# Helix-mediated recognition of two loops on a Mut7-C RNAse domain-containing protein

The target was the Mut7-C RNAse domain-containing protein from *Alcaligenes*, possibly a single domain of it. The binder was an 85-residue minibinder.

Target sequence: MASFHGSPLCQACQSLPQGLSTSQAHADLRLLGQHPPSANGAHETQYRCLSCQTHWLLRTNRWGVPEGFRLKPV

Starting binder sequence: MSKMERIFMELFEIFMRIYRGSSGRSYDELIDEFAREIPRTLDRRVDNGELSPRDEREAARVARMMHRFAKEVFARLVAEREAAQ

Predicted complex (target, then binder):
């Protein structure tokens, strides 16, 4: 197994639950923009944490209901 | 009953089942369960031909309204339960 120095998440990012519909952006998340909707109408809003530079995606399904945050893939 | 009224009633029935089984569950657990049922229900209706693409905008409005309603009601339910302890 390759050991790597993972991107350190700040405490606020470490505490942000993934995939939880009620999660809210913490104080250091800054909105970068909204990605175009996918073919089925779901879309993602991108944030960047100003403390640790981690990128997050907030998913909203085609019906307009939030599905929570996830780490943006590299 | 109109198509949107049927969708509303189905989502409300799901909400009521979660509400009635809510004892001992956190706000996040309650709303997350309901929020997952919304797309499951509506996607099924699309797949089964019970909801046409022309009606999707109205169905989304119903879905957003029901999600907002559930957040308000589950928040009040949990707050009242905690204050009673």

## The binding site

The site consisted of two stretches of target loop. One ran from Gly19 to Thr22, with Gln24 close by, and was small and mostly polar apart from Leu20. The other ran from Asn61 to Pro66 and held the site's largest side chain, Trp63, beside its only charged one, Arg62.

The binder met these loops with two helices. From helix 2, Tyr27, Asp28, Ile31 and Asp32 faced the first loop, while Ile38, Leu42, Asp43 and Val46 faced the second. Leu51, in the connecting loop, and Glu56, Ala59 and Ala60, from helix 3, completed the surroundings of Trp63. Farther along helix 3, Arg64 lay against Gly64 and His67 against Val65 and Pro66.

Structures and outcomes alike were computed: a structure prediction model supplied both the poses and the judgement of how each substitution affected the interface, and nothing was measured.

## Helix 2 at the Gly19–Thr22 loop

The first variant carried Asp32Asn. In the starting design, Asp32 lay against target Leu20 and hydrogen-bonded to the backbone of Ser21. The variant came out ahead in the prediction and became the working design. Asn32 kept both contacts and added hydrogen bonds to the backbone of Gly19 and to Ser21 itself. A likely reason is that an amide stays polar without bringing a negative charge to a loop that has no positive partner for it.

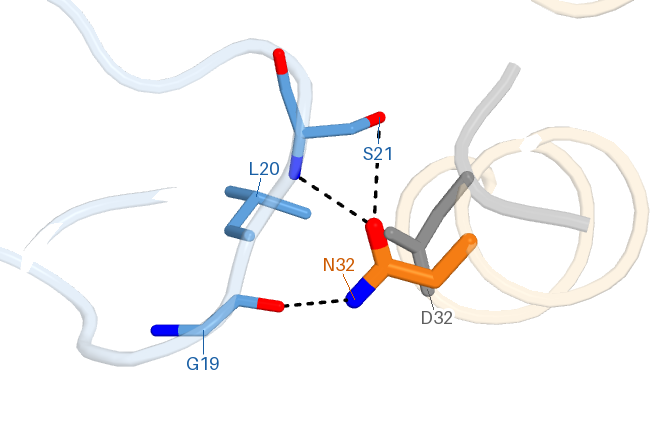
Close-up of Asp32Asn with target residues Gly19, Leu20 and Ser21; the old side chain is gray, the new one orange and the target's residues blue. The close-ups each come from a single predicted structure, whose polar contacts are dashed; some don't hold up in repeat predictions, and the text doesn't count them.

## The surroundings of Trp63 and Arg62

The next variant combined Pro39Ile, Leu42Phe and Ala59Met. Pro39 had rested against target Asn61, while Leu42 and Ala59 had both lain against Trp63. The combination fell far behind the working design in the prediction, which was therefore retained. The model found no reliable placement for the new side chains, so there were no contacts from which to explain the result. All three were bulkier than, or as bulky as, those they replaced, and crowding around Trp63 is one possibility, but the substitutions could not be separated.

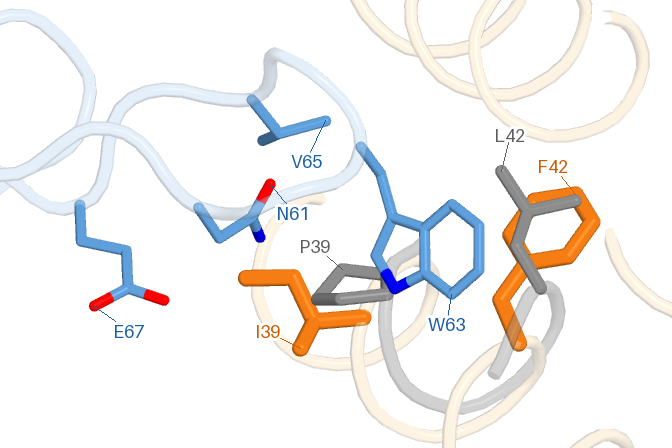
Close-up of Pro39Ile and Leu42Phe with target residues Asn61, Trp63, Val65 and Glu67.

Asp43Asn was then made alone. Asp43 had formed a salt bridge with target Arg62 and a hydrogen bond to Trp63. The variant came out level with the working design, and the substitution was not carried forward. Asn43 lost the salt bridge with its charge but kept the hydrogen bond to Trp63. The polar contact, retained by a side chain of nearly the same size, may have mattered more here than the charge.

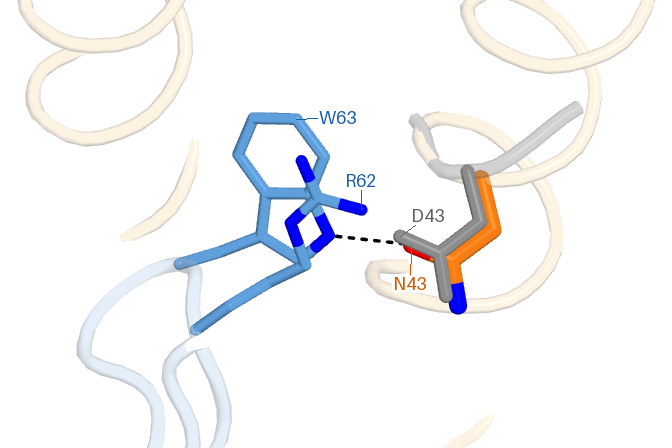
Close-up of Asp43Asn with target residues Arg62 and Trp63.

A further variant joined Asp28Asn, Ile31Leu and Leu42Val. Asp28 had lain against target Leu20, Ile31 against Thr22 and Leu42 against Trp63. Together they were predicted to weaken binding, and the working design stood. The new residues kept these contacts, and Asn28 even added a hydrogen bond to Thr22. Elsewhere, however, Asn32 lost its hydrogen bonds to the Gly19 backbone and to Ser21, and Leu51 lost its contact with Trp63. The smaller Val42 may have filled the space beside Trp63 less well, though the combination does not isolate it.

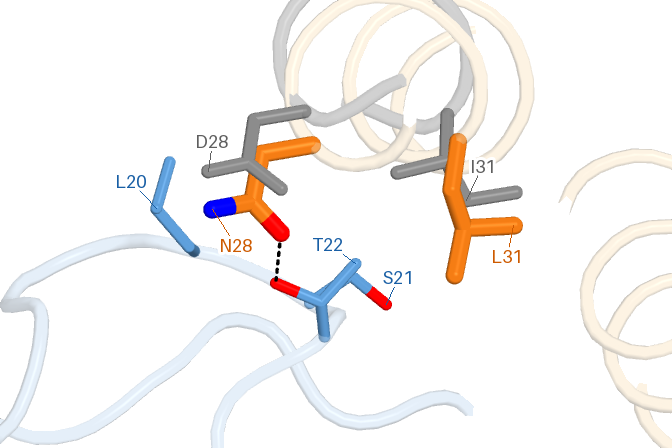
Close-up of Asp28Asn and Ile31Leu with target residues Leu20, Ser21 and Thr22.

Position 43 changed again in Asp43Tyr, which replaced the same salt bridge to Arg62 and hydrogen bond to Trp63. This variant also came out behind in the prediction and was set aside. Tyr43 lay against target Asn40, Arg62 and Trp63 and hydrogen-bonded to the backbone of Asn40. Pro39, Glu56 and Arg64 gained contacts with Trp63 as well, but Ile38 left Val65, and both Val46 and Leu51 left Trp63. The much larger aromatic ring probably disturbed the packing that the smaller acid had allowed.

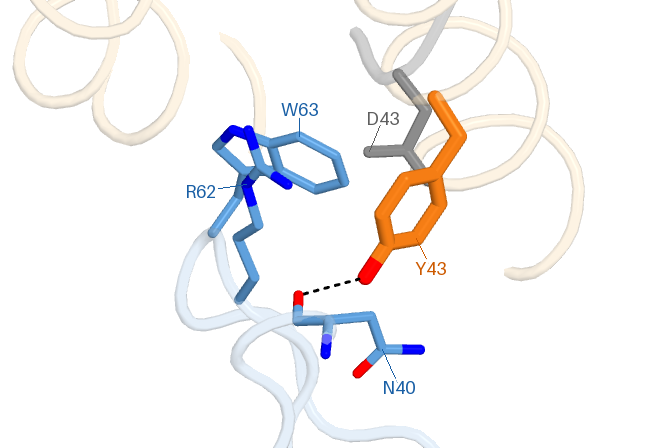
Close-up of Asp43Tyr with target residues Asn40, Arg62 and Trp63.

## Between the two loops and along the helices

Ala35Lys altered a position midway along helix 2, where the small alanine made only slight contact with target Ser21 and Val65. The variant fell far behind in the prediction, leaving the working design unchanged. Lys35 lay against Val65, but Tyr27 lost Thr22, Asp28 lost Leu20, and Asn32 lost its hydrogen bond to the Gly19 backbone. A long, charged side chain was probably too large for the space alanine had occupied.

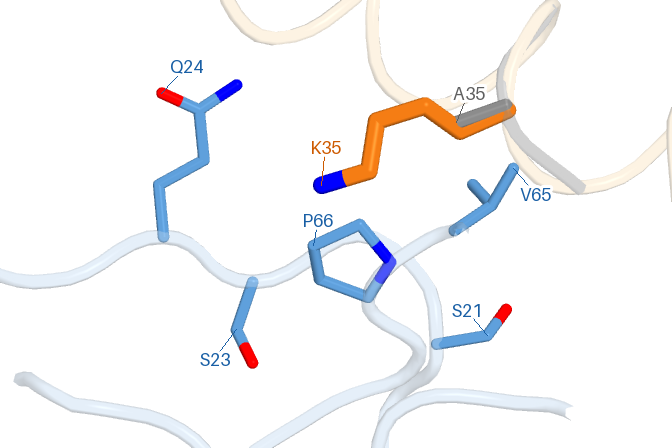
Close-up of Ala35Lys, with the old binder laid onto the new pose and target residues Ser21, Ser23, Gln24, Val65 and Pro66 drawn.

Glu56Thr lay on helix 3. Glu56 had formed a salt bridge with target Arg62 and rested against Trp63. Its replacement made no appreciable difference in the prediction, and the working design kept its glutamate. Thr56 only grazed Trp63, and Leu51 lost its contact there. Short and uncharged, threonine could not replace the salt bridge, which suggests that this bridge added little to the predicted interface.

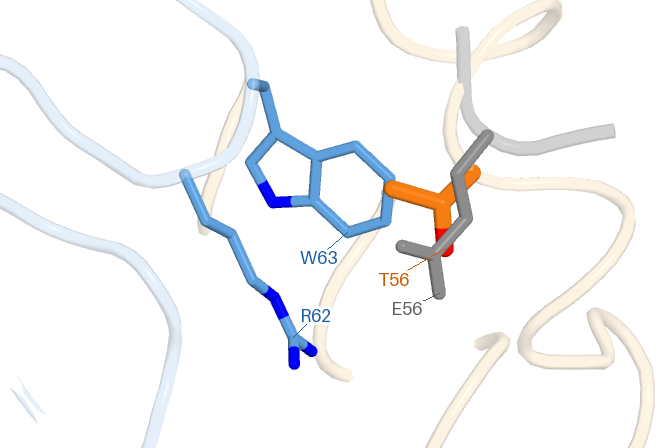
Close-up of Glu56Thr with target residues Arg62 and Trp63.

Another variant combined Glu29Ser, Pro39Ala and Arg64Gln. Glu29 had no steady contact with the target, Pro39 rested against Asn61, and Arg64 lay against Gly64. The trio was predicted to strengthen binding, and all three substitutions entered the working design alongside Asn32. Gln64 stayed against Gly64 and hydrogen-bonded to the backbone of Trp63, while Ala39 touched Asn61 and Trp63 only lightly. Tyr27 gained a hydrogen bond to Thr22; Ile38 lost Val65, and His67 lost Pro66. The uncharged, polar Gln64 may have helped, but the gain belongs to the three together.

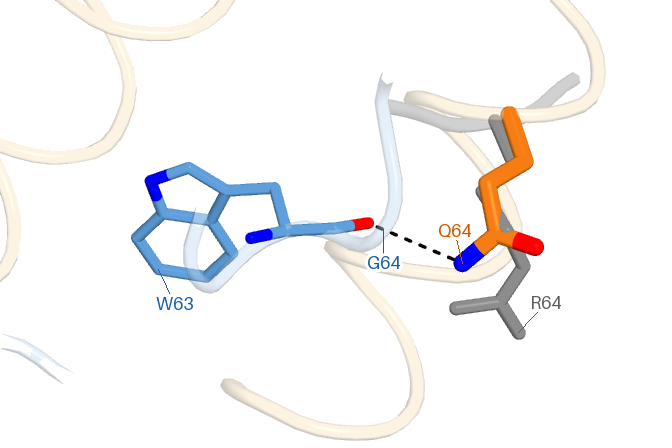
Close-up of Arg64Gln with target residues Trp63 and Gly64.

Arg44Gly removed a long, charged side chain from helix 2 that had no steady contact with the target. The variant matched the working design in the prediction and was not adopted. Gly44 made no steady contact either, which fits a position that takes little direct part in the interface.

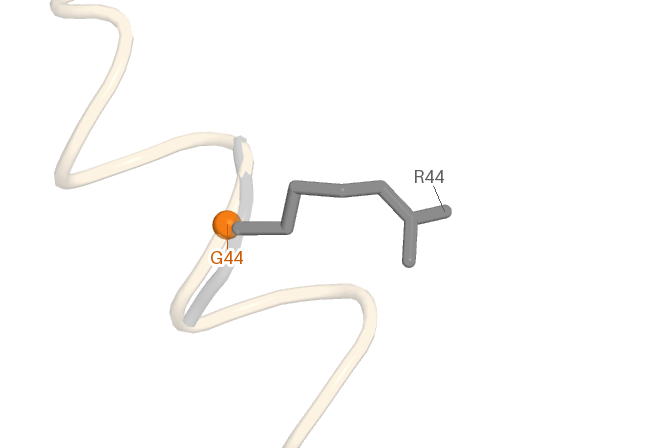
Close-up of Arg44Gly, where no target residue is close enough to be drawn.

## Helix 2 and helix 3 across the two loops

Asp43Gln, Glu56Asp and Ala60Glu were combined next. In the working design at this stage, Asp43 was hydrogen-bonded to target Trp63, Glu56 held its salt bridge with Arg62 and lay against Trp63, and Ala60 also lay against Trp63. The variant dropped far behind in the prediction and was not kept. Gln43 and Asp56 were left with faint contact to Arg62 and Trp63, Glu60 still lay against Trp63, and His67 gained Pro66. The shorter acid at 56 may not have reached Arg62, but losing that bridge in Glu56Thr had cost nothing, so it is unlikely to be the whole explanation.

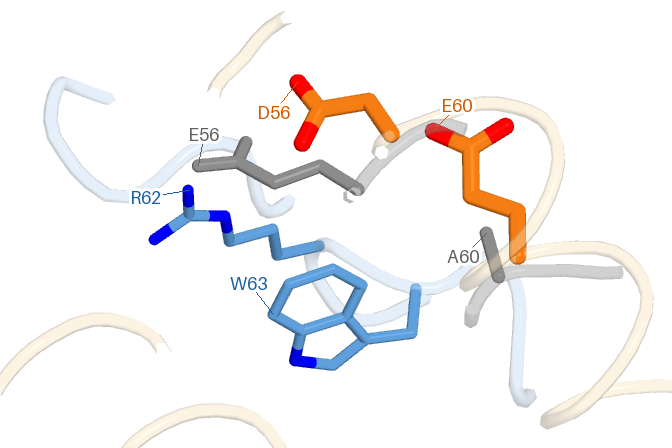
Close-up of Glu56Asp and Ala60Glu with target residues Arg62 and Trp63.

At the other end of helix 2, one variant brought together Tyr27Thr, Asp28Trp and Ile31Asn. Tyr27 had both touched and hydrogen-bonded to target Thr22, Asp28 had lain against Leu20, and Ile31 against Thr22. The prediction put this variant far behind, and the working design remained in place. Thr27 had no steady contact, Asn31 only brushed Thr22, and Trp28 lay against Pro17 instead of Leu20. His67 exchanged Ser21 for Pro66. The loss of a large aromatic and a greasy side chain facing Thr22 offers a plausible reason, although the three effects cannot be separated.

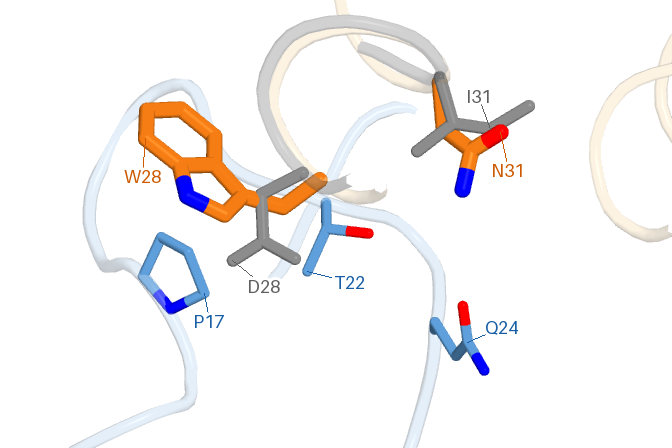
Close-up of Asp28Trp and Ile31Asn, with the old binder laid onto the new pose and target residues Pro17, Thr22 and Gln24 drawn.

Asp43Ile, Glu56Ile and Ala60Met returned to the surroundings of Trp63, replacing the hydrogen bond from Asp43, the salt bridge and packing of Glu56, and the close contact of Ala60. The variant came out far behind, so none of the three was retained. The model gave no dependable placement for the new residues, and contacts therefore cannot explain the result. The change left two greasy side chains where acids had faced Arg62 and Trp63, which may have contributed.

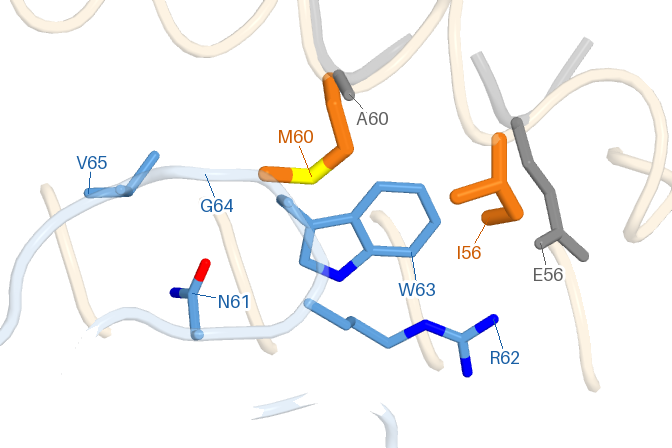
Close-up of Glu56Ile and Ala60Met, with the variant laid onto the earlier design's pose and target residues Asn61, Arg62, Trp63, Gly64 and Val65 drawn.

Ala35Gln again replaced the small alanine that lightly touched target Ser21 and Val65. It was predicted to weaken binding, and Ala35 was retained. Gln35 made fuller contact with both residues, and His67 gained Pro66, but Tyr27 lost its hydrogen bond to Thr22 and His67 its contact with Ser21. Greater size, even without charge, seems to have displaced neighbours that alanine had left undisturbed.

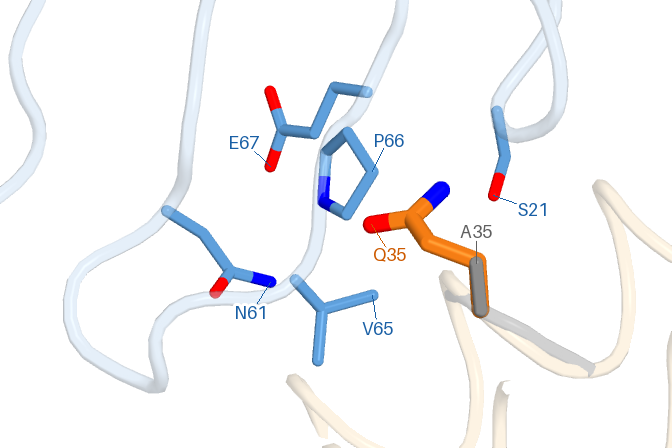
Close-up of Ala35Gln with target residues Ser21, Asn61, Val65, Pro66 and Glu67.

Asn32His, Ala39Val and Glu56Leu formed another combination. Asn32 had held Leu20, Ser21 and the Gly19 backbone; Ala39 had touched Asn61 and Trp63 lightly; Glu56 had engaged Arg62 and Trp63. The variant came out behind in the prediction and was discarded. His32 merely skimmed Gly19, whereas Val39 and Leu56 both lay against Trp63. Asp28 gained a hydrogen bond to Thr22, Asp43 a salt bridge with Arg62, and His67 contact with Pro66. Against this, Tyr27 lost its hydrogen bond to Thr22, His67 lost Ser21, and Lys71 lost Thr22. The bulkier histidine did not reproduce the asparagine's hydrogen bonds, a probable but unisolated contribution.

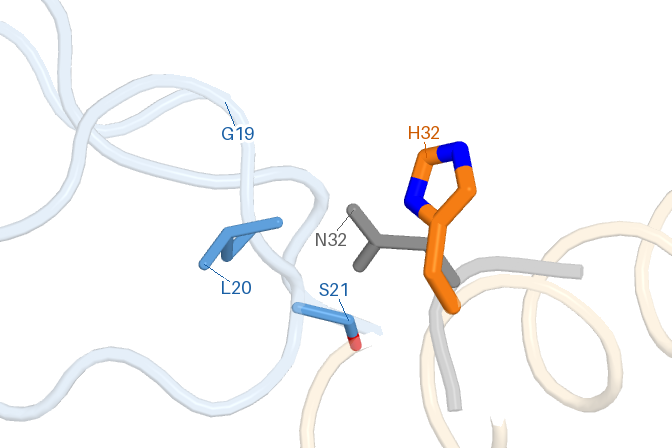
Close-up of Asn32His with target residues Gly19, Leu20 and Ser21.

The variant with Asp43Glu, Ala60Phe and Ala63Met enlarged three side chains. Asp43 had hydrogen-bonded to target Trp63, Ala60 had lain against it, and Ala63 had made slight contact with Trp63 and Val65. The result was far behind the working design, which carried on unaltered. No trustworthy placement emerged for any of the new side chains. Extra bulk at two alanines near Trp63 may have been responsible, but the missing contacts leave this open.

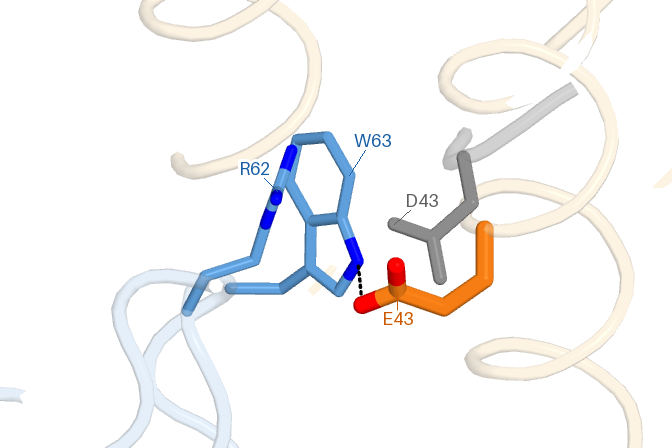
Close-up of Asp43Glu with target residues Arg62 and Trp63.

Leu42Tyr isolated the leucine that lay against Trp63. It came out behind in the prediction, and Leu42 stayed. Tyr42 still lay against Trp63, and His67 gained Pro66, so the contacts do not account for the result. The larger, more polar side chain may simply have suited this space less well than leucine.

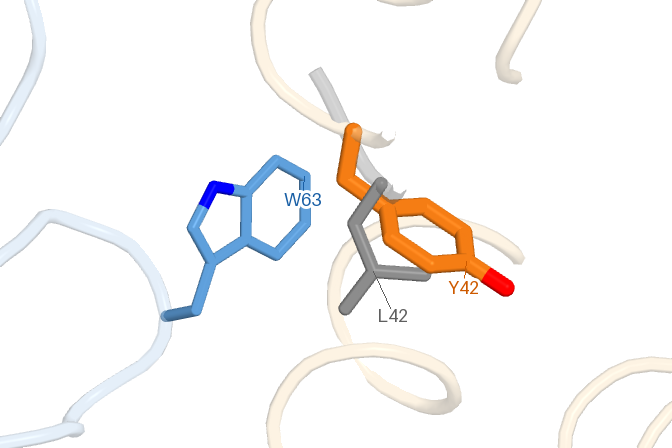
Close-up of Leu42Tyr with target residue Trp63.

Ser23Ala, Ile31Val and Asn32Asp were introduced together. Ser23 had no steady target contact, Ile31 lay against Thr22, and Asn32 held Leu20, Ser21 and the Gly19 backbone. The prediction placed this variant level with the working design, which was left as it was. Val31 kept Thr22, and Asp32 kept Leu20 and the Ser21 backbone but not the other hydrogen bonds. Asp28 gained a hydrogen bond to Thr22 and His67 gained Pro66, while Tyr27 lost its hydrogen bond to Thr22, His67 lost Ser21, and Lys71 lost Thr22. Valine is close to isoleucine in size and greasiness, which may explain why that exchange was tolerated. The return of aspartate without a clear penalty leaves the value of Asn32 less certain in this later setting.

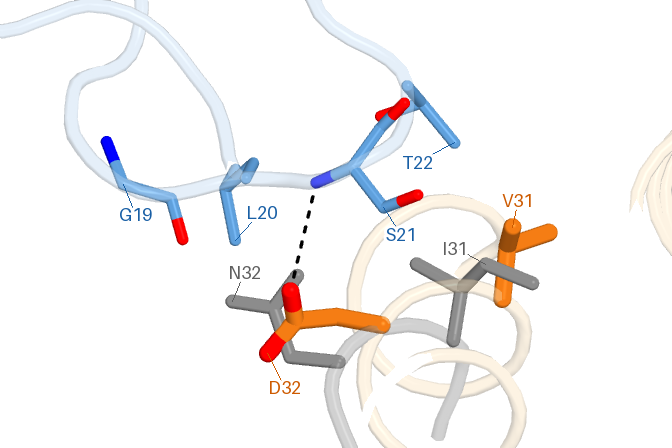
Close-up of Asn32Asp and Ile31Val with target residues Gly19, Leu20, Ser21 and Thr22.

Leu42Lys, Glu56Leu and His67Phe altered both helices. Leu42 had lain against Trp63, Glu56 had engaged Arg62 and Trp63, and His67 had hydrogen-bonded to Ser21 while resting against Ser21 and Val65. The combination finished far behind in the prediction, and nothing was carried over. Lys42 and Leu56 lost steady contact with the target, whereas Phe67 lay against Val65 and Pro66. Asp28 gained a hydrogen bond to Thr22 and Ile38 gained Trp63, but Tyr27 and Asp43 lost their hydrogen bonds to Thr22 and Trp63, and Lys71 left Thr22. A charged lysine is a poor stand-in for greasy leucine beside Trp63, though it need not be the only cause.

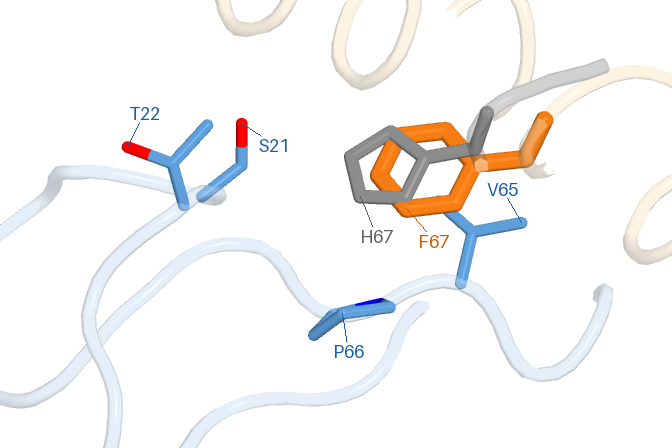
Close-up of His67Phe with target residues Ser21, Thr22, Val65 and Pro66.

His67Met changed the histidine alone, with its hydrogen bond to Ser21 and its contacts with Ser21 and Val65. The variant was predicted to bind less well, and His67 was kept. Met67 held Val65 but lost Ser21. Asp28 gained a hydrogen bond to Thr22, while Tyr27 lost its own, Asn32 lost the Gly19 backbone, and Lys71 lost Thr22. Methionine is greasy and could not replace the polar contact with Ser21, a likely reason for the setback.

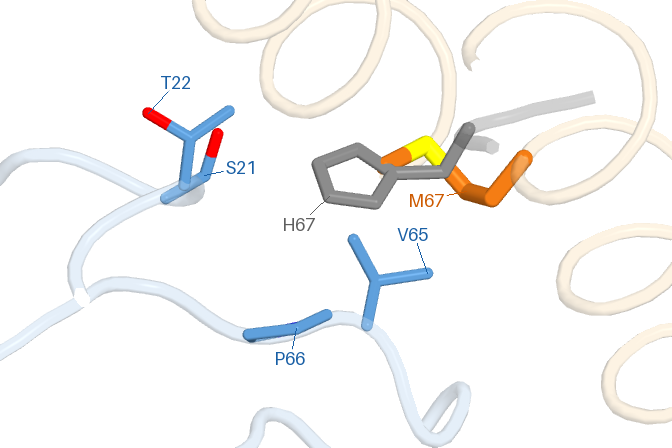
Close-up of His67Met with target residues Ser21, Thr22, Val65 and Pro66.

## The final design

The best design overall was the one carrying Asp32Asn, Glu29Ser, Pro39Ala and Arg64Gln. It came out far ahead of the starting design in the prediction, with a confidently modelled interface.

Final binder sequence: MSKMERIFMELFEIFMRIYRGSSGRSYDSLINEFAREIARTLDRRVDNGELSPRDEREAARVAQMMHRFAKEVFARLVAEREAAQ

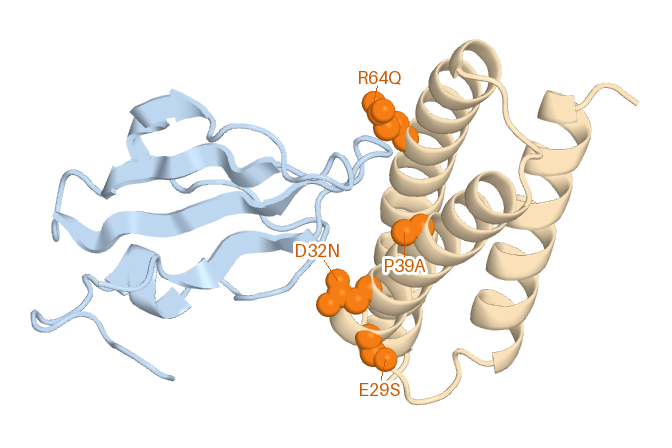
The whole final complex, with the target in pale blue, the binder in pale orange and the side chains that differ from the start as orange spheres.

## What this target wants from a binder

The predictions favor a binder that meets the Gly19–Thr22 loop with a mix of greasy and polar side chains. Tyr27 and a branched, greasy residue at 31 faced Thr22, and valine at 31 was tolerated within a combination. At 32, a short polar side chain reaching Leu20 and Ser21 was favored. Asparagine came out ahead when tested alone, but aspartate later drew level in company, so the preference is modest. At 67, histidine, which could contact both Ser21 and Val65, was favored over methionine; phenylalanine was tested only in a combination.

Around Trp63, the predictions favor leucine at 42 and small alanines at 59 and 60. Only Leu42Tyr was isolated; the evidence for the alanines comes from combinations, all of which fell far behind. Val46 and Leu51 also lay against Trp63 but were never varied. At 43, a short polar side chain was favored: asparagine matched aspartate, while tyrosine fell behind. The salt bridge from Glu56 to Arg62 appeared dispensable, since threonine alone drew level. Glutamine at 64 accompanied a gain, but its own share is unknown.

The clearest thing to avoid is bulk at position 35, between the two loops, where both lysine and glutamine came out behind on their own. More broadly, a new contact was no guarantee of improvement: several variants gained one while losing others nearby. For this target, the predictions favor preserving the whole set of contacts across both loops over enlarging any single one.